# Design review: a minibinder against a Microbacterium DUF2283 protein

The starting design was a helical minibinder of 77 residues, set against the strands and adjoining loops of a DUF2283 domain-containing protein from Microbacterium. Nothing was measured; all structures and outcomes here were computed.

Target: MGDLTYDPEVDAAYATIGRPIRPGEAARQVSVALPEGISGELLLDFDRDGHLLGVEILGASGLLRPEDVRGQ

Starting design: SLSEKEKEEALEKLIEEIREHNDYRGTHAIFRFLKAAPEDADAFLKVVEERLKRASEEEEYQVQKIKNKIERKIKNR

Predicted structure:
């Protein structure tokens, strides 16, 4: 199962698919358009073969429910 | 204010950090750098844009990520 990590200092979270991403494995990142009225940014990381590796979440405190963020 | 050489050195360190840690730590490193040198953000963006033009296939992702994060920080000033 993937993992969700959160950094409260920069309000950024990262969700991996299945396993941690290996050094150099991410090859392309794209931002996803969000619905009107929703702030923050979602970015998808892909490897060179087009497999989704993970999701970067900026402004994470506004995009994730508090119970889904485990920053302590 | 950072010199041109210091900006290039910072860019190299960020590229390496992002390559080694493709999670929140790469973004944290970028934002921490920009917090320490806020007056240099526009000039640093130019350095990064120039690097992107000549980036190898193996570093293009890191350089683009740095560029996008700087642009976000500037937009949110």
């Amino acid at each position: 199962m993937g993992d969700l990590t959160y950094d409260p200092e920069v309000d950024a979270a990262y969700a991996t698919i299945g396993r941690p991403i290996r050094p150099g494995e991410a090859a392309r990142q794209v931002s996803v358009a969000l619905p009107e009225g929703i702030s923050g940014e979602l970015l998808l990381d892909f490897d060179r073969d087009g497999h989704l590796l993970g999701v970067e979440i900026l402004g994470a405190s506004g995009l994730l429910r508090p119970e889904d963020v485990r920053g302590q | 204010s950072l010199s041109e050489k210091e900006k290039e050195e910072a860019l190299e360190k960020l590229i390496e950090e992002i390559r080694e840690h493709n999670d929140y730590r790469g973004t944290h490193a970028i934002f921490r750098f920009l917090k320490a040198a806020p007056e240099d953000a526009d000039a640093f963006l130019k350095v990064v844009e120039e690097r992107l033009k000549r980036a190898s296939e193996e570093e293009e992702y890191q350089v683009q990520k740095i560029k996008n994060k700087i642009e976000r920080k500037i937009k949110n000033r």

The binder's first helix met target G24 through the backbone of R19, and N22 and D23 in the following loop lay against target Y14. The second helix presented Y24, T27, H28 and F31 to a largely acidic surface. From the fourth helix, Y61 rested on target A26 through Q29, K65 and K69 paired with target E56, and R72 paired with target E41.

Each round mutated the parent, the best binder so far, and mutations were carried forward only where stated.

## Round 1: Positions 19 and 23

The mutant with R to F at position 19 and D to V at position 23 was predicted to bind far less avidly than the parent. R19 had made a backbone hydrogen bond with target G24, and D23 had leaned on target Y14. The variant could not be placed reliably, so its contacts offered no explanation.

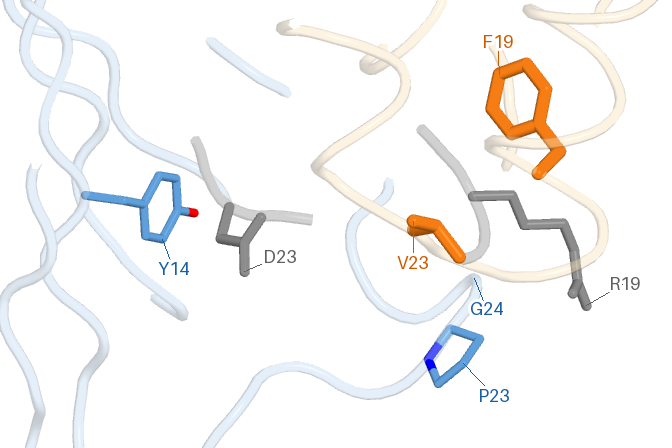
R to F at position 19 and D to V at position 23, overlaid on the parent's pose, with old side chains gray, new ones orange and target Y14, P23 and G24 blue. Each close-up shows one of several predicted models, with close polar atoms joined by dashes; some don't hold up in repeat predictions, and the text doesn't count them.

## Round 2: Position 27

With T to K at position 27, the modelled association seemed to deteriorate. T27 had hydrogen-bonded to target E56. Lysine complements that charge but may have been too long for the site, though the variant's placement was too uncertain to tell.

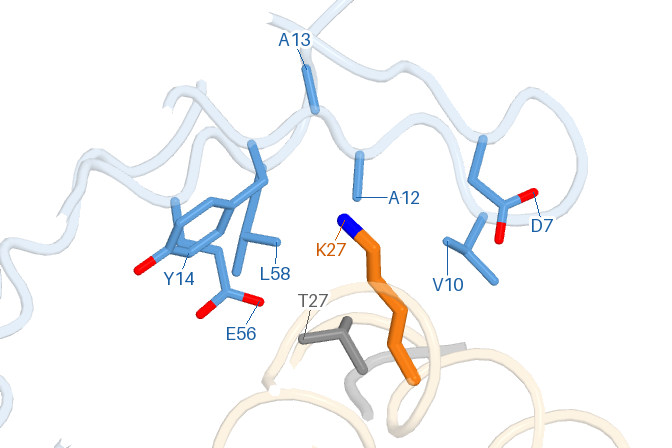
T to K at position 27, near target Y14, E56 and L58.

## Round 3: Positions 24 and 61

The model suggested that Y to I at position 24 and Y to K at position 61 left affinity far lower than before. Y24 had touched target T5 and D7, while Y61 had covered target A26 through Q29 and hydrogen-bonded to target D45. Losing that broadly engaged ring was a plausible cause, but neither mutation was isolated and no dependable pose emerged.

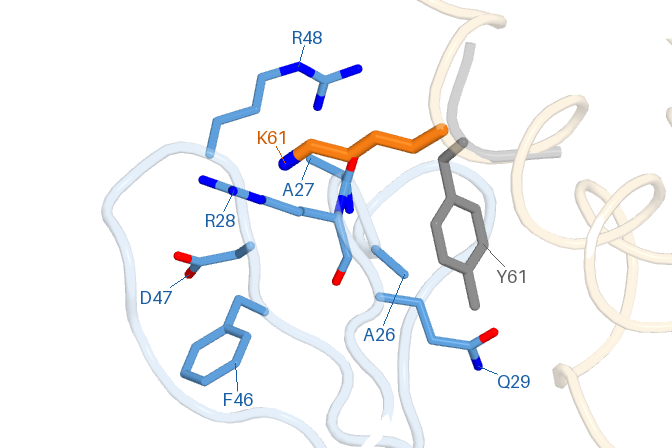
Y to K at position 61, overlaid on the parent's pose beside target A26 through Q29.

## Round 4: Positions 23 and 28

Bearing D to M at position 23 and H to M at position 28, the binder was expected to bind less strongly. D23 had contacted target Y14, and H28 had hydrogen-bonded to target D7 and E9. A methionine side chain cannot donate such bonds, which may have mattered, although the new arrangement remained unresolved.

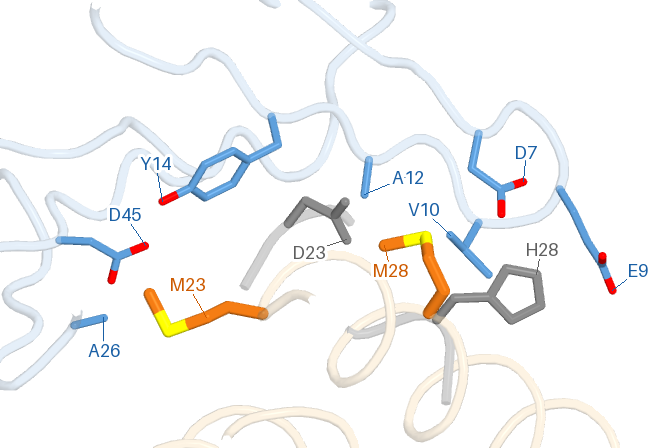
D to M at position 23 and H to M at position 28, with target D7, E9, V10 and Y14.

## Round 5: Positions 19 and 72

R to N at position 19 and R to K at position 72 left the predicted hold on the target much looser. R19 had bonded to the backbone of target G24, and R72 had lain along target E41 and L58. Keeping a positive charge at 72 did not protect this pair, and without a trustworthy pose the cause stayed open.

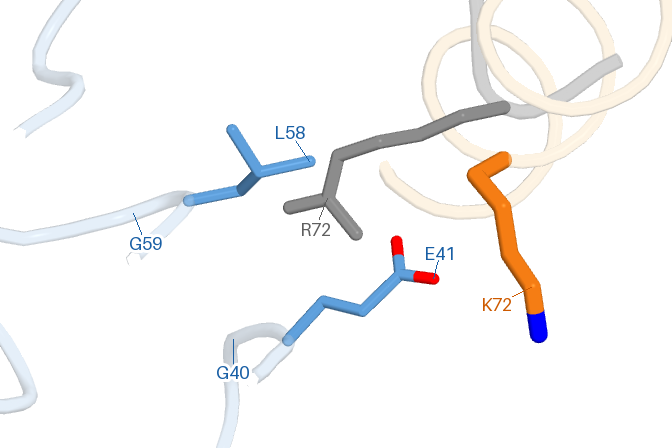
R to K at position 72, beside target G40, E41, L58 and G59.

## Round 6: Position 22

For the variant with N to P at position 22, predicted binding improved greatly. N22 had hydrogen-bonded to target Y14 and D45 and touched target I21. Proline gave up those bonds and nestled against target I21 and A26, while binder Y24 and H28 lost their packing against target D7 and V10, respectively.

Proline restricts the backbone, so it may have fixed the loop in a suitable shape while offering a nonpolar face to a nonpolar patch. This variant became the parent.

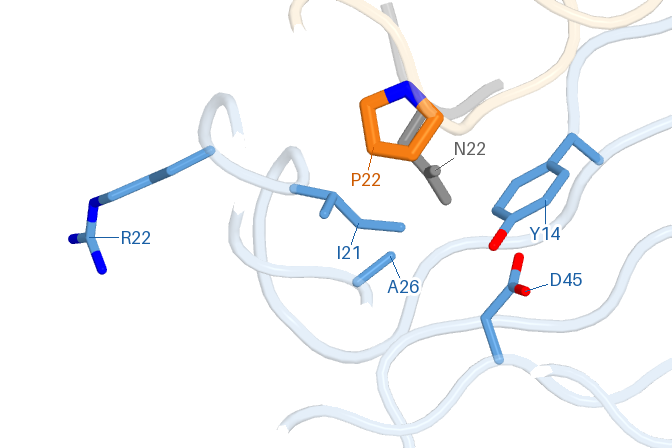
N to P at position 22, among target Y14, I21, A26 and D45.

## Round 7: Positions 57 and 72

The mutant with E to Y at position 57 and R to Q at position 72 was predicted to bind far less avidly than the parent. Y57 settled against target R48, which glutamate had only grazed. Q72, however, lost the salt bridge to target E41 and scarcely reached target L58, which probably outweighed any gain.

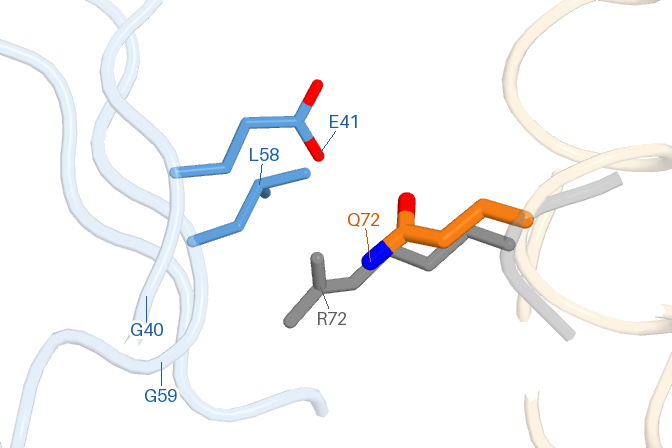
R to Q at position 72, near target E41 and L58.

## Round 8: Positions 23 and 69

With D to R at position 23 and K to I at position 69, the computed association deteriorated sharply. R23 stayed against target Y14, adding a salt bridge to target D3 and a hydrogen bond to target T5. I69 lost lysine's salt bridge to target E56 and most of its contact with target L58, making it the likelier culprit.

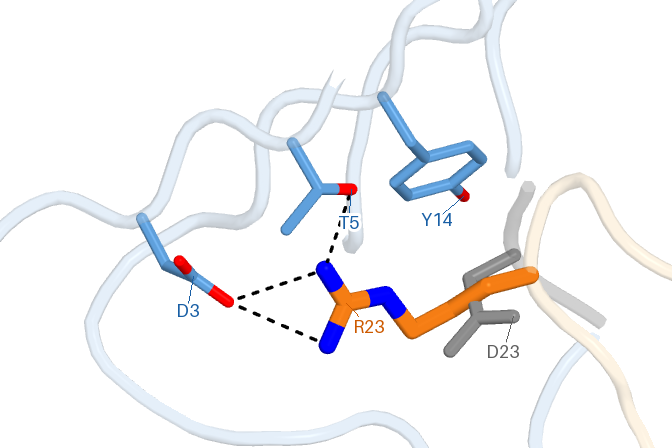
D to R at position 23, with target D3, T5 and Y14.

## Round 9: Position 22

The model suggested that P to D at position 22 left affinity far lower. Aspartate traded packing against target I21 and A26 for a hydrogen bond to the backbone of target G24, and binder R19 lost its own bond there. As with asparagine, a polar, more flexible residue appeared to suit this loop less well than proline.

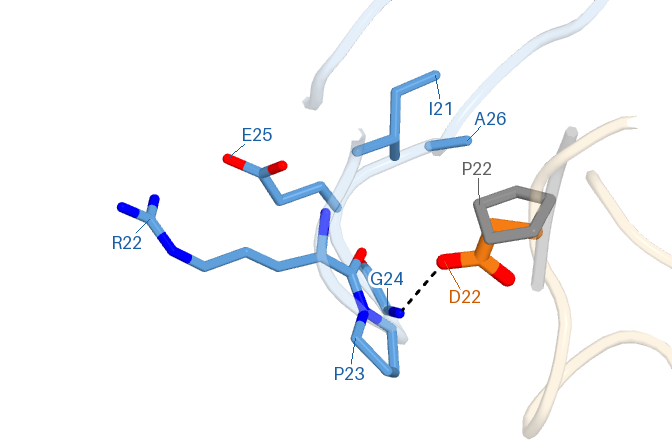
P to D at position 22, beside target I21 through A26.

## Round 10: Positions 24 and 60

Bearing Y to I at position 24 and E to I at position 60, the binder was expected to bind more strongly. The parent's Y24 had rested only on target T5, whereas I24 also reached target D7, A12, A13 and Y14. I60 lay against target R28, where glutamate had made no lasting contact.

The compact, branched side chain at 24 seemed to fit the strands better, although either mutation could have supplied the gain. Both were carried forward, and the result pointed to position 61 as the likelier problem in round 3.

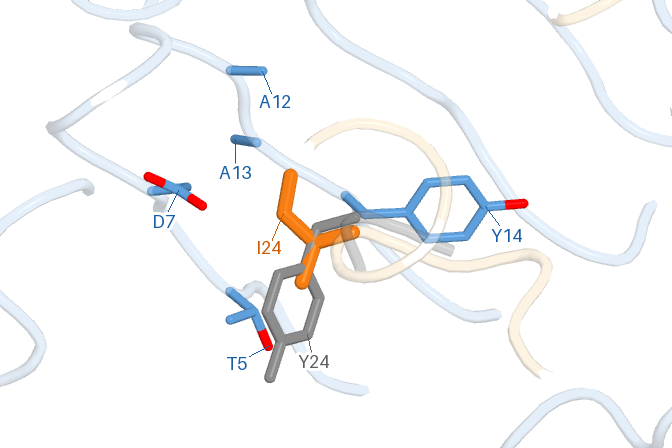
Y to I at position 24, with target T5, D7, A12, A13 and Y14.

## Round 11: Positions 24 and 69

I to Y at position 24 and K to I at position 69 left the modelled hold looser than the parent's. Tyrosine again reached only target T5. I69 gave up a hydrogen bond to target Q29 and the salt bridge to target E56, and binder R72 lost its pairing with target E41. Both mutations may have contributed.

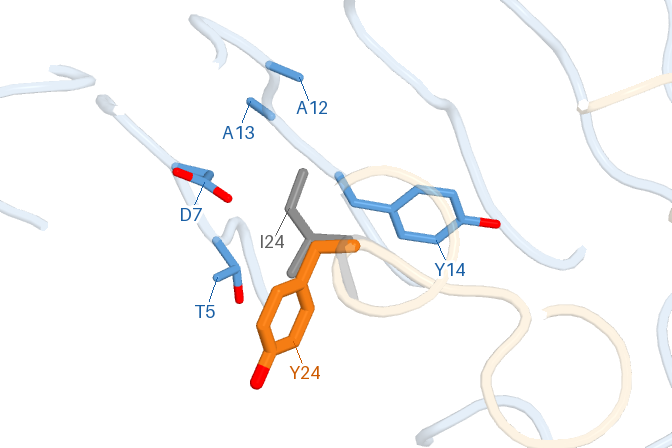
I to Y at position 24, with target T5, D7, A12, A13 and Y14.

## Round 12: Positions 60 and 72

For the variant with I to Y at position 60 and R to F at position 72, predicted binding improved. Y60 kept the contact with target R28. F72 surrendered the salt bridge but lay across target G40, E41 and L58. Glycine leaves backbone exposed for a flat ring, so coverage may have mattered more here than charge. The two mutations were not separated, and both entered the parent.

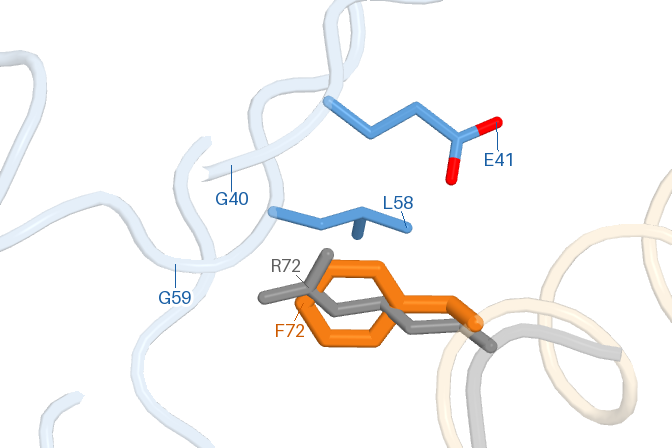
R to F at position 72, beside target G40, E41, L58 and G59.

## Round 13: Positions 64 and 65

The mutant with Q to L at position 64 and K to I at position 65 was predicted to bind far less avidly. Q64 had hydrogen-bonded to the backbone of target Q29, while leucine found no stable partner. I65 still touched target Q29 but could not pair with target E56. This stretch apparently needed polar side chains.

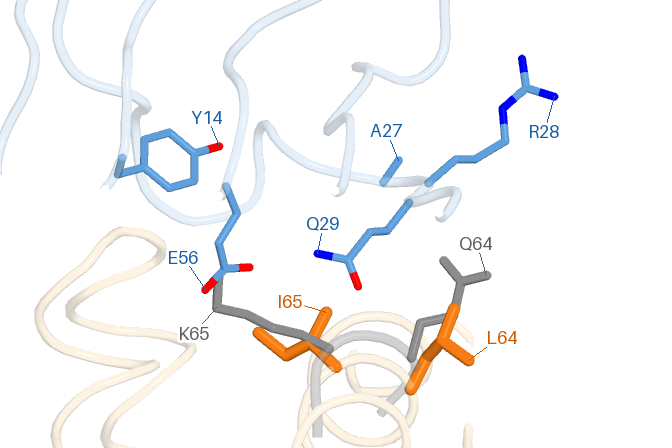
Q to L at position 64 and K to I at position 65, near target R28, Q29 and E56.

## Round 14: Positions 19 and 60

With R to P at position 19 and Y to T at position 60, the modelled association seemed to weaken. P19 kept the backbone hydrogen bond to target G24 but lost the packing there, and T60 still met target R28. Proline may have strained the first helix, or threonine may have covered less surface.

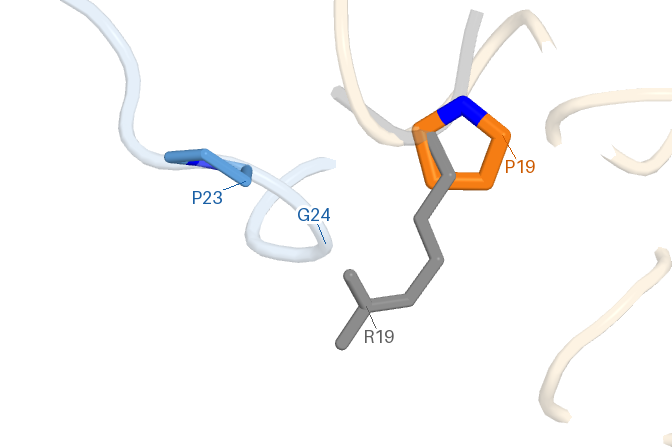
R to P at position 19, beside target P23 and G24.

## Round 15: Position 57

The model suggested that E to Q at position 57 left affinity about where it was. Both side chains only brushed target R48, so the charge probably contributed little. Binder Y60 lost contact with target R28 at no evident cost. The parent was retained.

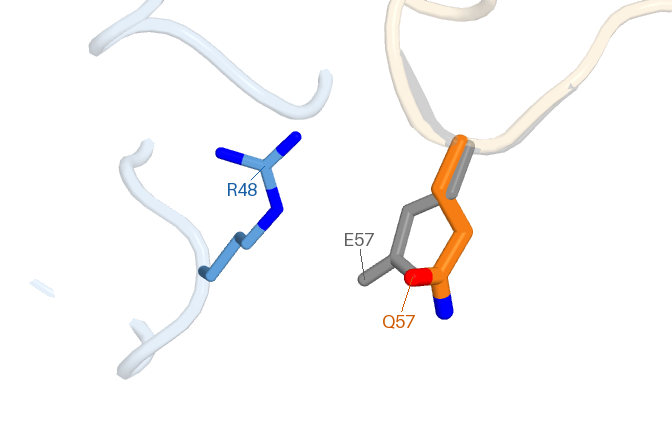
E to Q at position 57, near target R48.

## Round 16: Position 31

Bearing F to L at position 31, the binder was expected to bind with roughly unchanged strength. Leucine kept phenylalanine's contact with target V10 but not with target L58, suggesting that a smaller nonpolar side chain sufficed. The mutation was not carried forward.

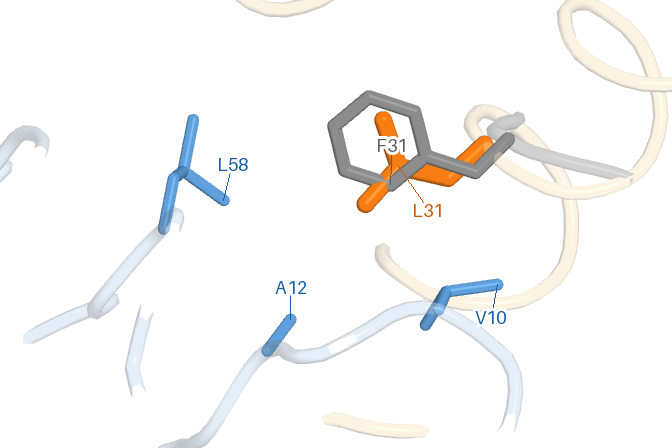
F to L at position 31, with target V10, A12 and L58.

## The resulting design and what the target favors

The best design came from round 12 and was predicted to bind far better than the start, with a confidently modelled interface. It differed from the start by P22, I24, Y60 and F72.

Final design: SLSEKEKEEALEKLIEEIREHPDIRGTHAIFRFLKAAPEDADAFLKVVEERLKRASEEEYYQVQKIKNKIEFKIKNR

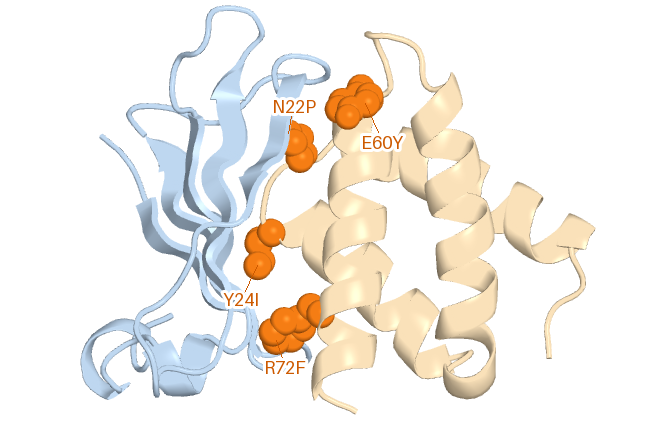
The final complex, with the target pale blue, the binder pale orange and side chains that differ from the start as orange spheres.

The predictions favored close packing around a polar center. Proline at binder position 22, against target I21, had the clearest support. Paired mutations also favored a branched nonpolar residue at 24 and an aromatic ring at 72, with tyrosine at 60 beside target R28. Position 31 accepted either phenylalanine or leucine, and position 57 did not need its charge.

The predictions also favored keeping binder T27, K65 and K69 around target E56, Q64 on the backbone of target Q29, H28 by target D7, and Y61 across the strand near target D45, though only T27 was tested alone. They argued against lysine at 27, asparagine or aspartate at 22, and nonpolar replacements for the side chains that bond to target Q29 and E56.